# A nanobody against a Snodgrassella immunity protein

The target, a contact-dependent growth inhibition system immunity protein from Snodgrassella: MLKIFKALASKDKEPKTKRCNLYILPDNSFIIQGFFYENYSPGFVHSHVRARISEELIPVLLGELVLTITNTTKFIDLKEWAKDHDSYSKAFLSFAGYKNFRRLEKETACVIIKLANNVITITPTEYDRKDGGFSHLVDKEVMCSPDAESIYEHLIPLLKRSNYEHLAS

The starting nanobody: QVQLVESGGGLVQPGGSLRLSCAASGRIFRNSNMNWVRQPPGKGLEWVSGINYKGDFKTYADSVEGRFTIIRDNDKKMVYLQMTSLKTEDTAVYYCARTNGDFYLRPYEGQGTQVTVSS

The target site spans strands carrying Y23, H46 and F134, helices carrying W81, H85, F101 and E105, and loops around Y40 and D131. Numbering runs sequentially along each chain and follows no antibody scheme. All structures and binding outcomes here are computed, not measured. Each round makes swaps in the template, the best binder so far, and is judged against it.

## CDR2, CDR3 and the target's strands

Q: Would you expect N100T+F103G to help this binder engage the target?

A: No, it is predicted to hinder engagement. In the binder's third variable loop, CDR3, N100 hydrogen-bonds to target E105 and F103 rests on target F44 and V45. The variant cannot be placed reliably, so neither swap can be singled out. The template stays.

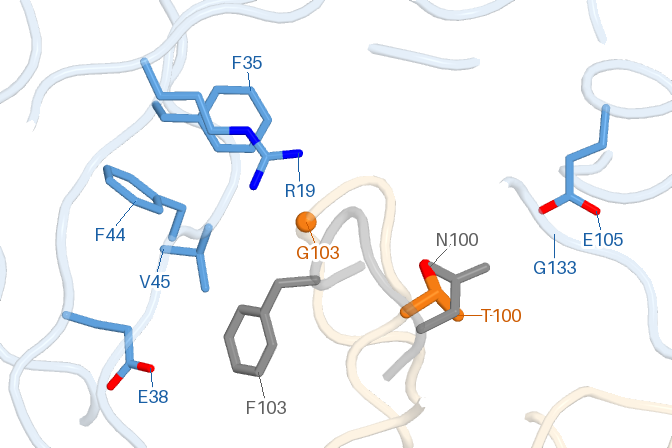
N100T+F103G near target F44, V45 and E105, with old side chains gray, new ones orange and target residues blue. Throughout, dashed lines are the polar contacts of just the one model drawn; only those that persist from model to model count as bonds in the text.

Q: Can F57R+F103G be regarded as beneficial for engagement?

A: Yes, a benefit is predicted, and this becomes the template. In CDR2, R57 lies against target Y40 as F57 did, and adds a backbone hydrogen bond to it, as does binder K58. G103 trades ring packing for a backbone-to-backbone hydrogen bond with target H46, which binder D102 now bonds too. Glycine may let the loop approach the strand, though either swap could drive the gain.

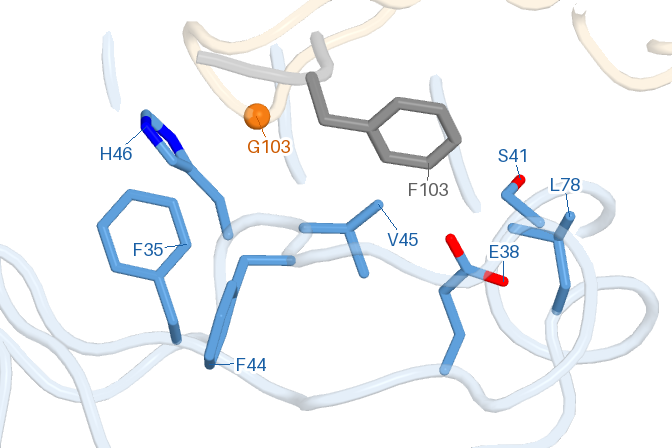
F103G beside target F44, V45 and H46.

## The variable loops and the patch around target F101

Q: Would the I28T+Y104H variant be a stronger or a weaker candidate for binding?

A: Far weaker, by prediction, so we set it aside. In the template, I28 of CDR1 leans on target D131, while Y104 of CDR3 sits against target H46 and F101 and hydrogen-bonds to target E105. Both swaps reduce nonpolar surface, but no dependable pose emerges to show what that costs.

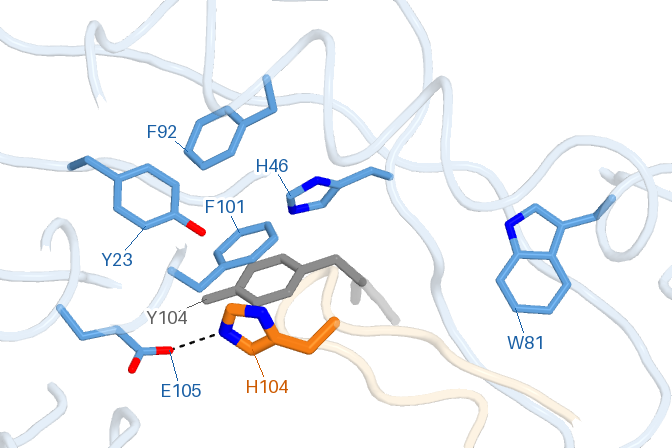
Y104H among target H46, F101 and E105.

Q: Suppose S32R+Y104H were present. Would this become a poorer binder?

A: Yes, it is modelled as much poorer, and the template stands. In CDR1, S32 has no stable contact, and R32 only grazes target S135. H104 keeps target F101 but loses target H46 and E105. The binder shifts, giving up hydrogen bonds to target Y40, S41 and K79. Histidine may fill this space less well, though R32 could share the blame.

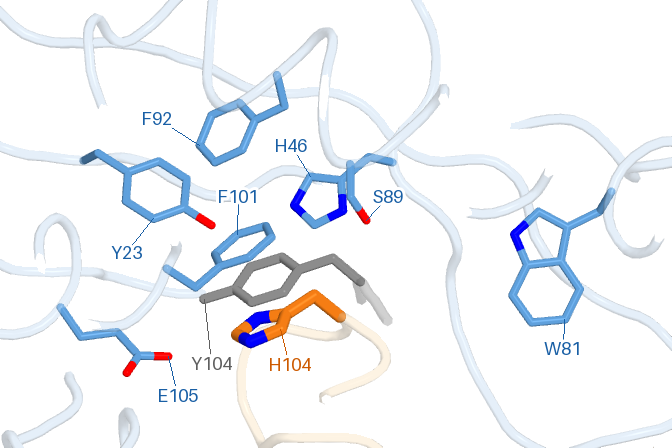
Y104H with target H46, S89, F101 and E105.

Q: Is the effect of Y53A+Y104P on affinity positive, negative, or null?

A: The predicted effect is strongly negative, and neither swap is kept. Y53 in CDR2 has no lasting partner, whereas Y104 meets target H46, F101 and E105. Proline removes the aromatic ring and constrains the backbone, a plausible cause, but the modelled complex is too uncertain to confirm it.

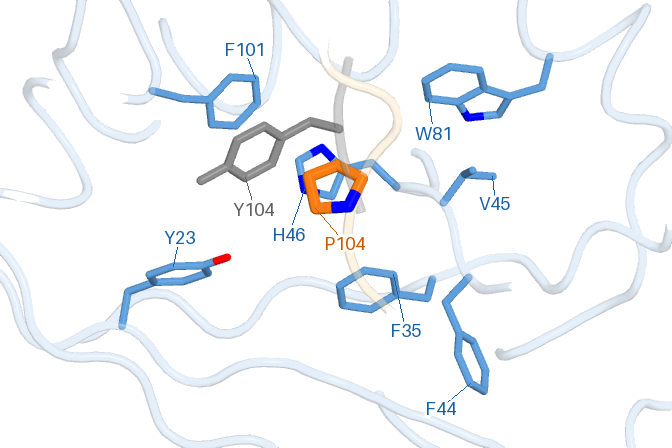
Y104P near target H46, W81 and F101.

## CDR3 and the stretch from target D131 to F134

Q: Could you check whether the R98Y+D102K version binds better than the template?

A: It is expected to bind far worse, so we drop it. In CDR3, R98 hydrogen-bonds to the backbone of target D131. D102 makes a backbone hydrogen bond to target H46 and lies near the similarly charged target E105. Lysine there looks attractive on paper, yet the pair yields no trustworthy pose. Losing R98 may outweigh any charge benefit, or lysine may simply not fit.

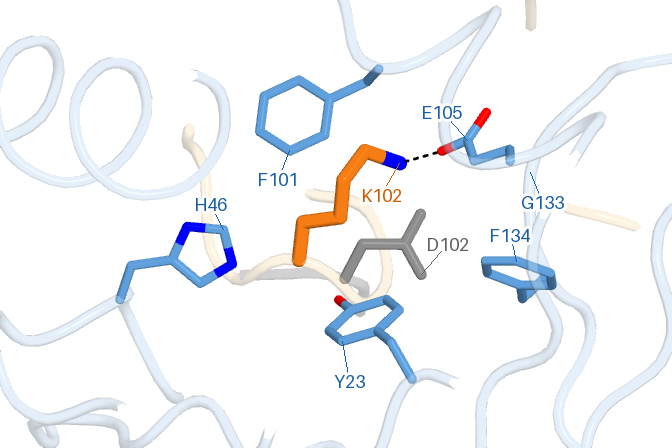
D102K near target Y23, H46 and E105.

Q: Would you expect N31K+N100T to help the binder engage?

A: Yes, it is predicted to help, and it becomes the template. Position 31 in CDR1 has no steady partner before or after. N100 has none in this background either, and T100 just brushes target G133 and F134. The pose moves: framework W47 gains target P42 and L78, while some contacts with target Y40 and S41 go. The local contacts do not explain the gain. Notice that N100T and F103G, unfavorable together in round one, now share a template, so context seems to matter.

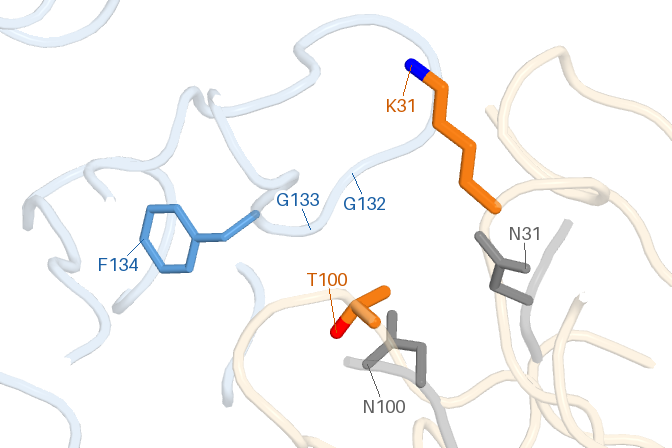
N31K+N100T with target G132, G133 and F134.

## The framework, CDR1 and binder position 104

Q: Can N35Q+Y104F be regarded as beneficial?

A: No, it is computed to be very detrimental and is discarded. Framework N35 skims target S41 and P42; Q35 finds no regular contact. Y104 now rests on target S89 and F101, while F104 reaches target Q33, H46, F92 and F101. Despite that broader packing, binder W47 loses target P42, W81 and A82, which may contribute.

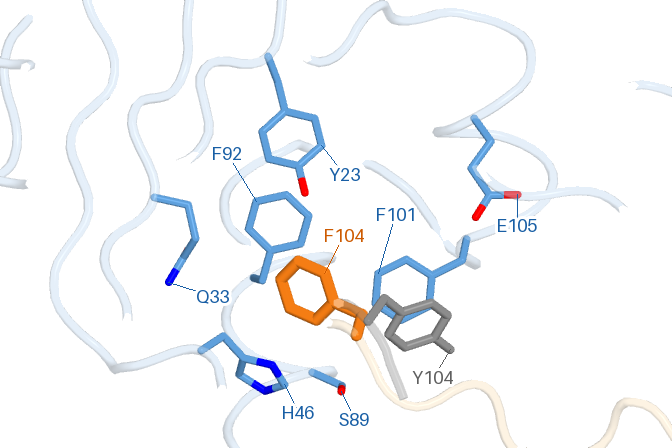
Y104F among target Q33, H46, F92 and F101.

Q: Would R27W make a stronger or a weaker candidate?

A: Much weaker, the prediction suggests, so R27 stays. This CDR1 arginine, although near target K130, forms a salt bridge with target D128 and a backbone hydrogen bond to target D131. With tryptophan, no convincing pose is found. A bulky neutral ring probably suits this largely acidic patch poorly.

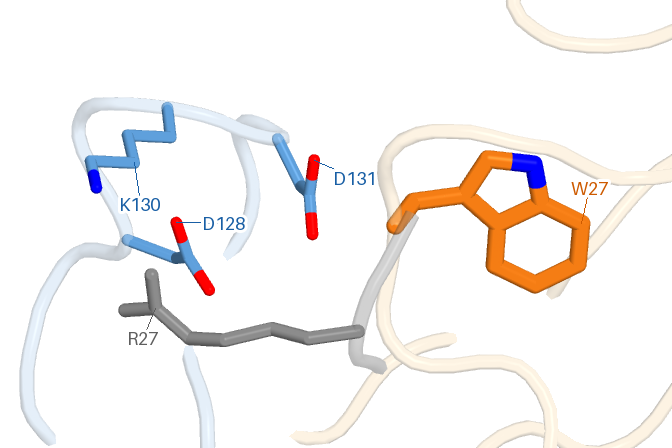
R27W, laid onto the earlier design's pose, beside target D128, K130 and D131.

Q: Suppose Y104F alone were present. Would binding be poorer?

A: Yes, predicted binding is far poorer, and we keep tyrosine. F104 retains target S89 and F101 and adds target H46 and F92, while binder W47 loses target P42. Only a hydroxyl is removed, so that group seems important. The contacts do not say why, since Y104 shows no hydrogen bond in this template.

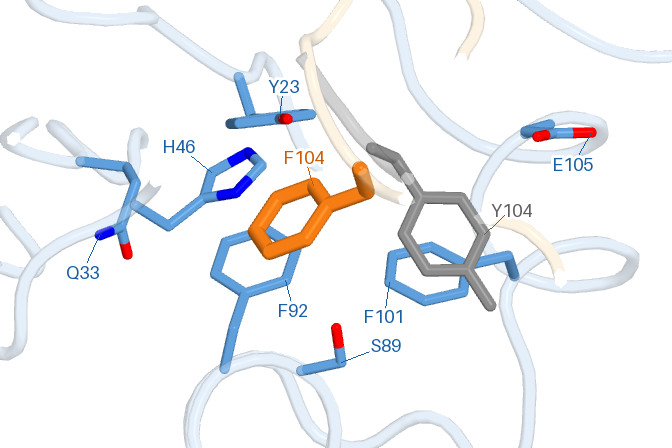
Y104F among target H46, S89, F92 and F101.

Q: Is the effect of N35S+Y104F on affinity positive, negative, or null?

A: Sharply negative, as computed; the template is unchanged. S35 loses the light touch of N35 on target S41 and P42. F104 again spreads toward target H46 and F92, and binder W47 leaves target P42, L78 and W81. Neither a shorter nor a longer residue at 35 rescues Y104F.

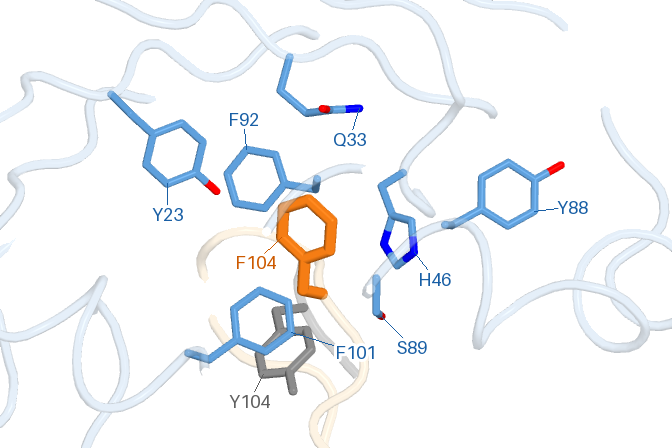
Y104F with target Q33, H46, F92 and F101.

## CDR3 and the target's helices

Q: Would you check for me whether the L105I version is a better binder than the template?

A: It is predicted to be better, and we carry it forward. In CDR3, L105 lies on target W81; I105 touches both target W81 and H85, a helical turn apart. Branching closer to the backbone may fit this face better. Binder I28 and N33 gain hydrogen bonds to target D131 and P42 respectively, though binder G101 loses its bond to target F134.

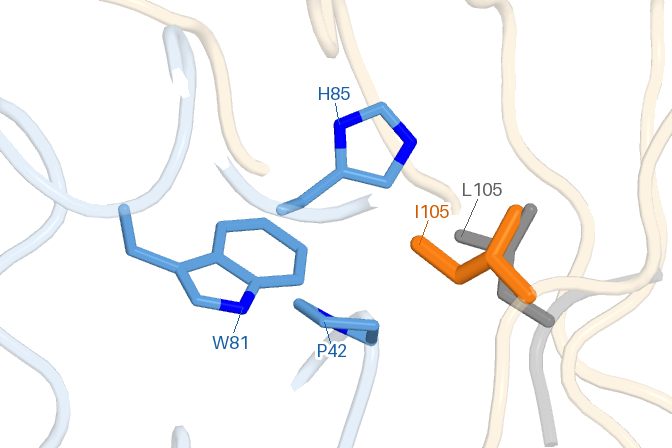
L105I beside target P42, W81 and H85.

Q: Would you expect G103R+R106N to help engagement?

A: No, it is expected to hinder it greatly, so the template holds. R103 reaches target F101 and forms a salt bridge with target E105, but forfeits glycine's backbone bond to target H46. Further along CDR3, N106 surrenders R106's own bridge to target E105 and scarcely meets target H85. The pose shifts, and relocating the charge apparently fails to compensate.

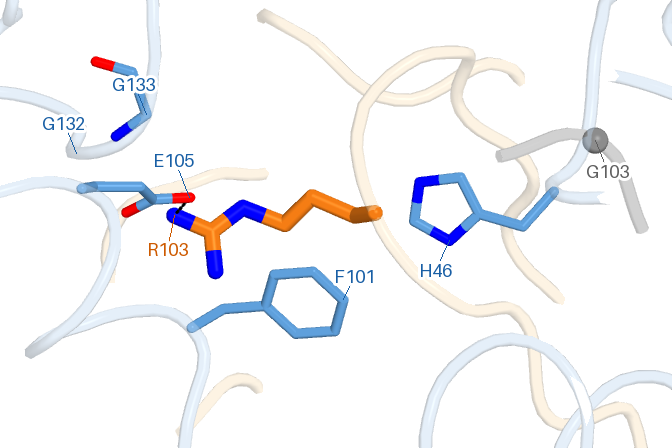
G103R, with the old binder laid onto the new pose, near target H46, F101 and E105.

Q: Can Y104H+I105M be counted as beneficial?

A: No, it is predicted to be highly detrimental and is not kept. H104 preserves both the contact with target F101 and the hydrogen bond Y104 now makes to target E105, so that bond is no guarantee. M105 keeps target W81 but loses target H85, and framework V37, L45 and W47 lose contacts at target H85 and D86. A looser hold on this helix may contribute.

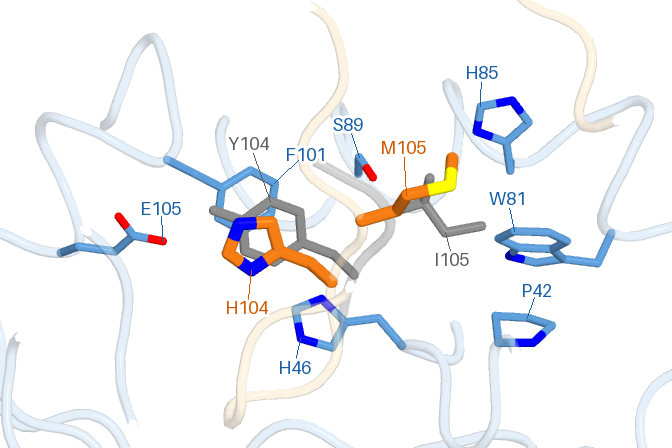
Y104H+I105M near target W81, H85, F101 and E105.

Q: Would R57Y+Y104F be a stronger or a weaker candidate?

A: Weaker, according to the prediction, and the template remains. Y57 rests on target Y40 just as R57 does. F104 gains packing on target H46, S89 and F92 but cannot hydrogen-bond to target E105. This fits the earlier preference for tyrosine, although Y57's share is unresolved.

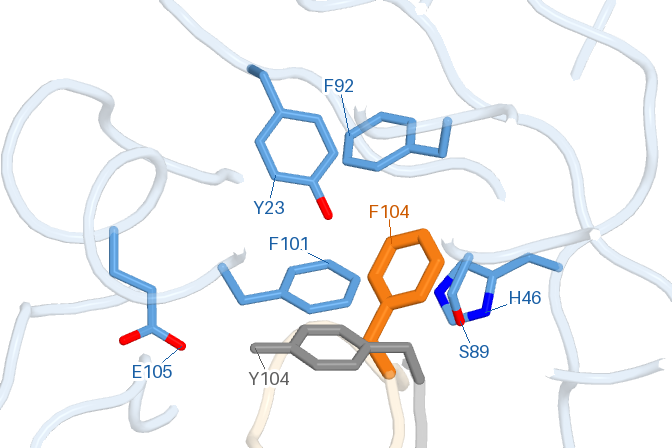
Y104F with target H46, S89, F92, F101 and E105.

## The whole interface

The best design overall: QVQLVESGGGLVQPGGSLRLSCAASGRIFRKSNMNWVRQPPGKGLEWVSGINYKGDRKTYADSVEGRFTIIRDNDKKMVYLQMTSLKTEDTAVYYCARTTGDGYIRPYEGQGTQVTVSS

It carries N31K+F57R+N100T+F103G+L105I and is predicted to bind far better than the start, with moderate confidence in the modelled interface.

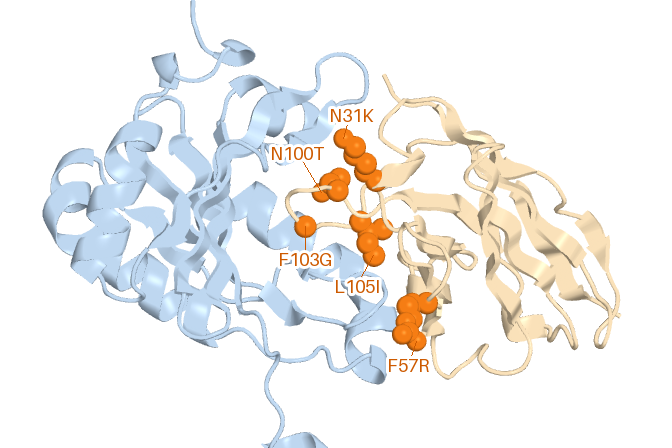
The final complex, with the target pale blue, the binder pale orange and side chains that differ from the start as orange spheres.

What does this target want? The predictions favor tyrosine at binder position 104, beside target F101 and E105, and isoleucine at 105, against target W81 and H85. At 27, near target D131, they favor arginine over tryptophan. Single swaps support each of these choices.

Paired swaps lend weaker support to glycine at 103 for backbone pairing with target H46, and to arginines at 57, 98 and 106, facing target Y40, D131 and E105 respectively. Binder K31 and T100 arrive together without a clear role. Framework W47, never swapped, lies along the helix from target L78 to H85 and looks worth preserving.

The predictions disfavor phenylalanine at 104 despite its extra packing, as well as every variant with histidine or proline there. They also caution against adding positive charge at 102 or 103 while removing an existing CDR3 arginine.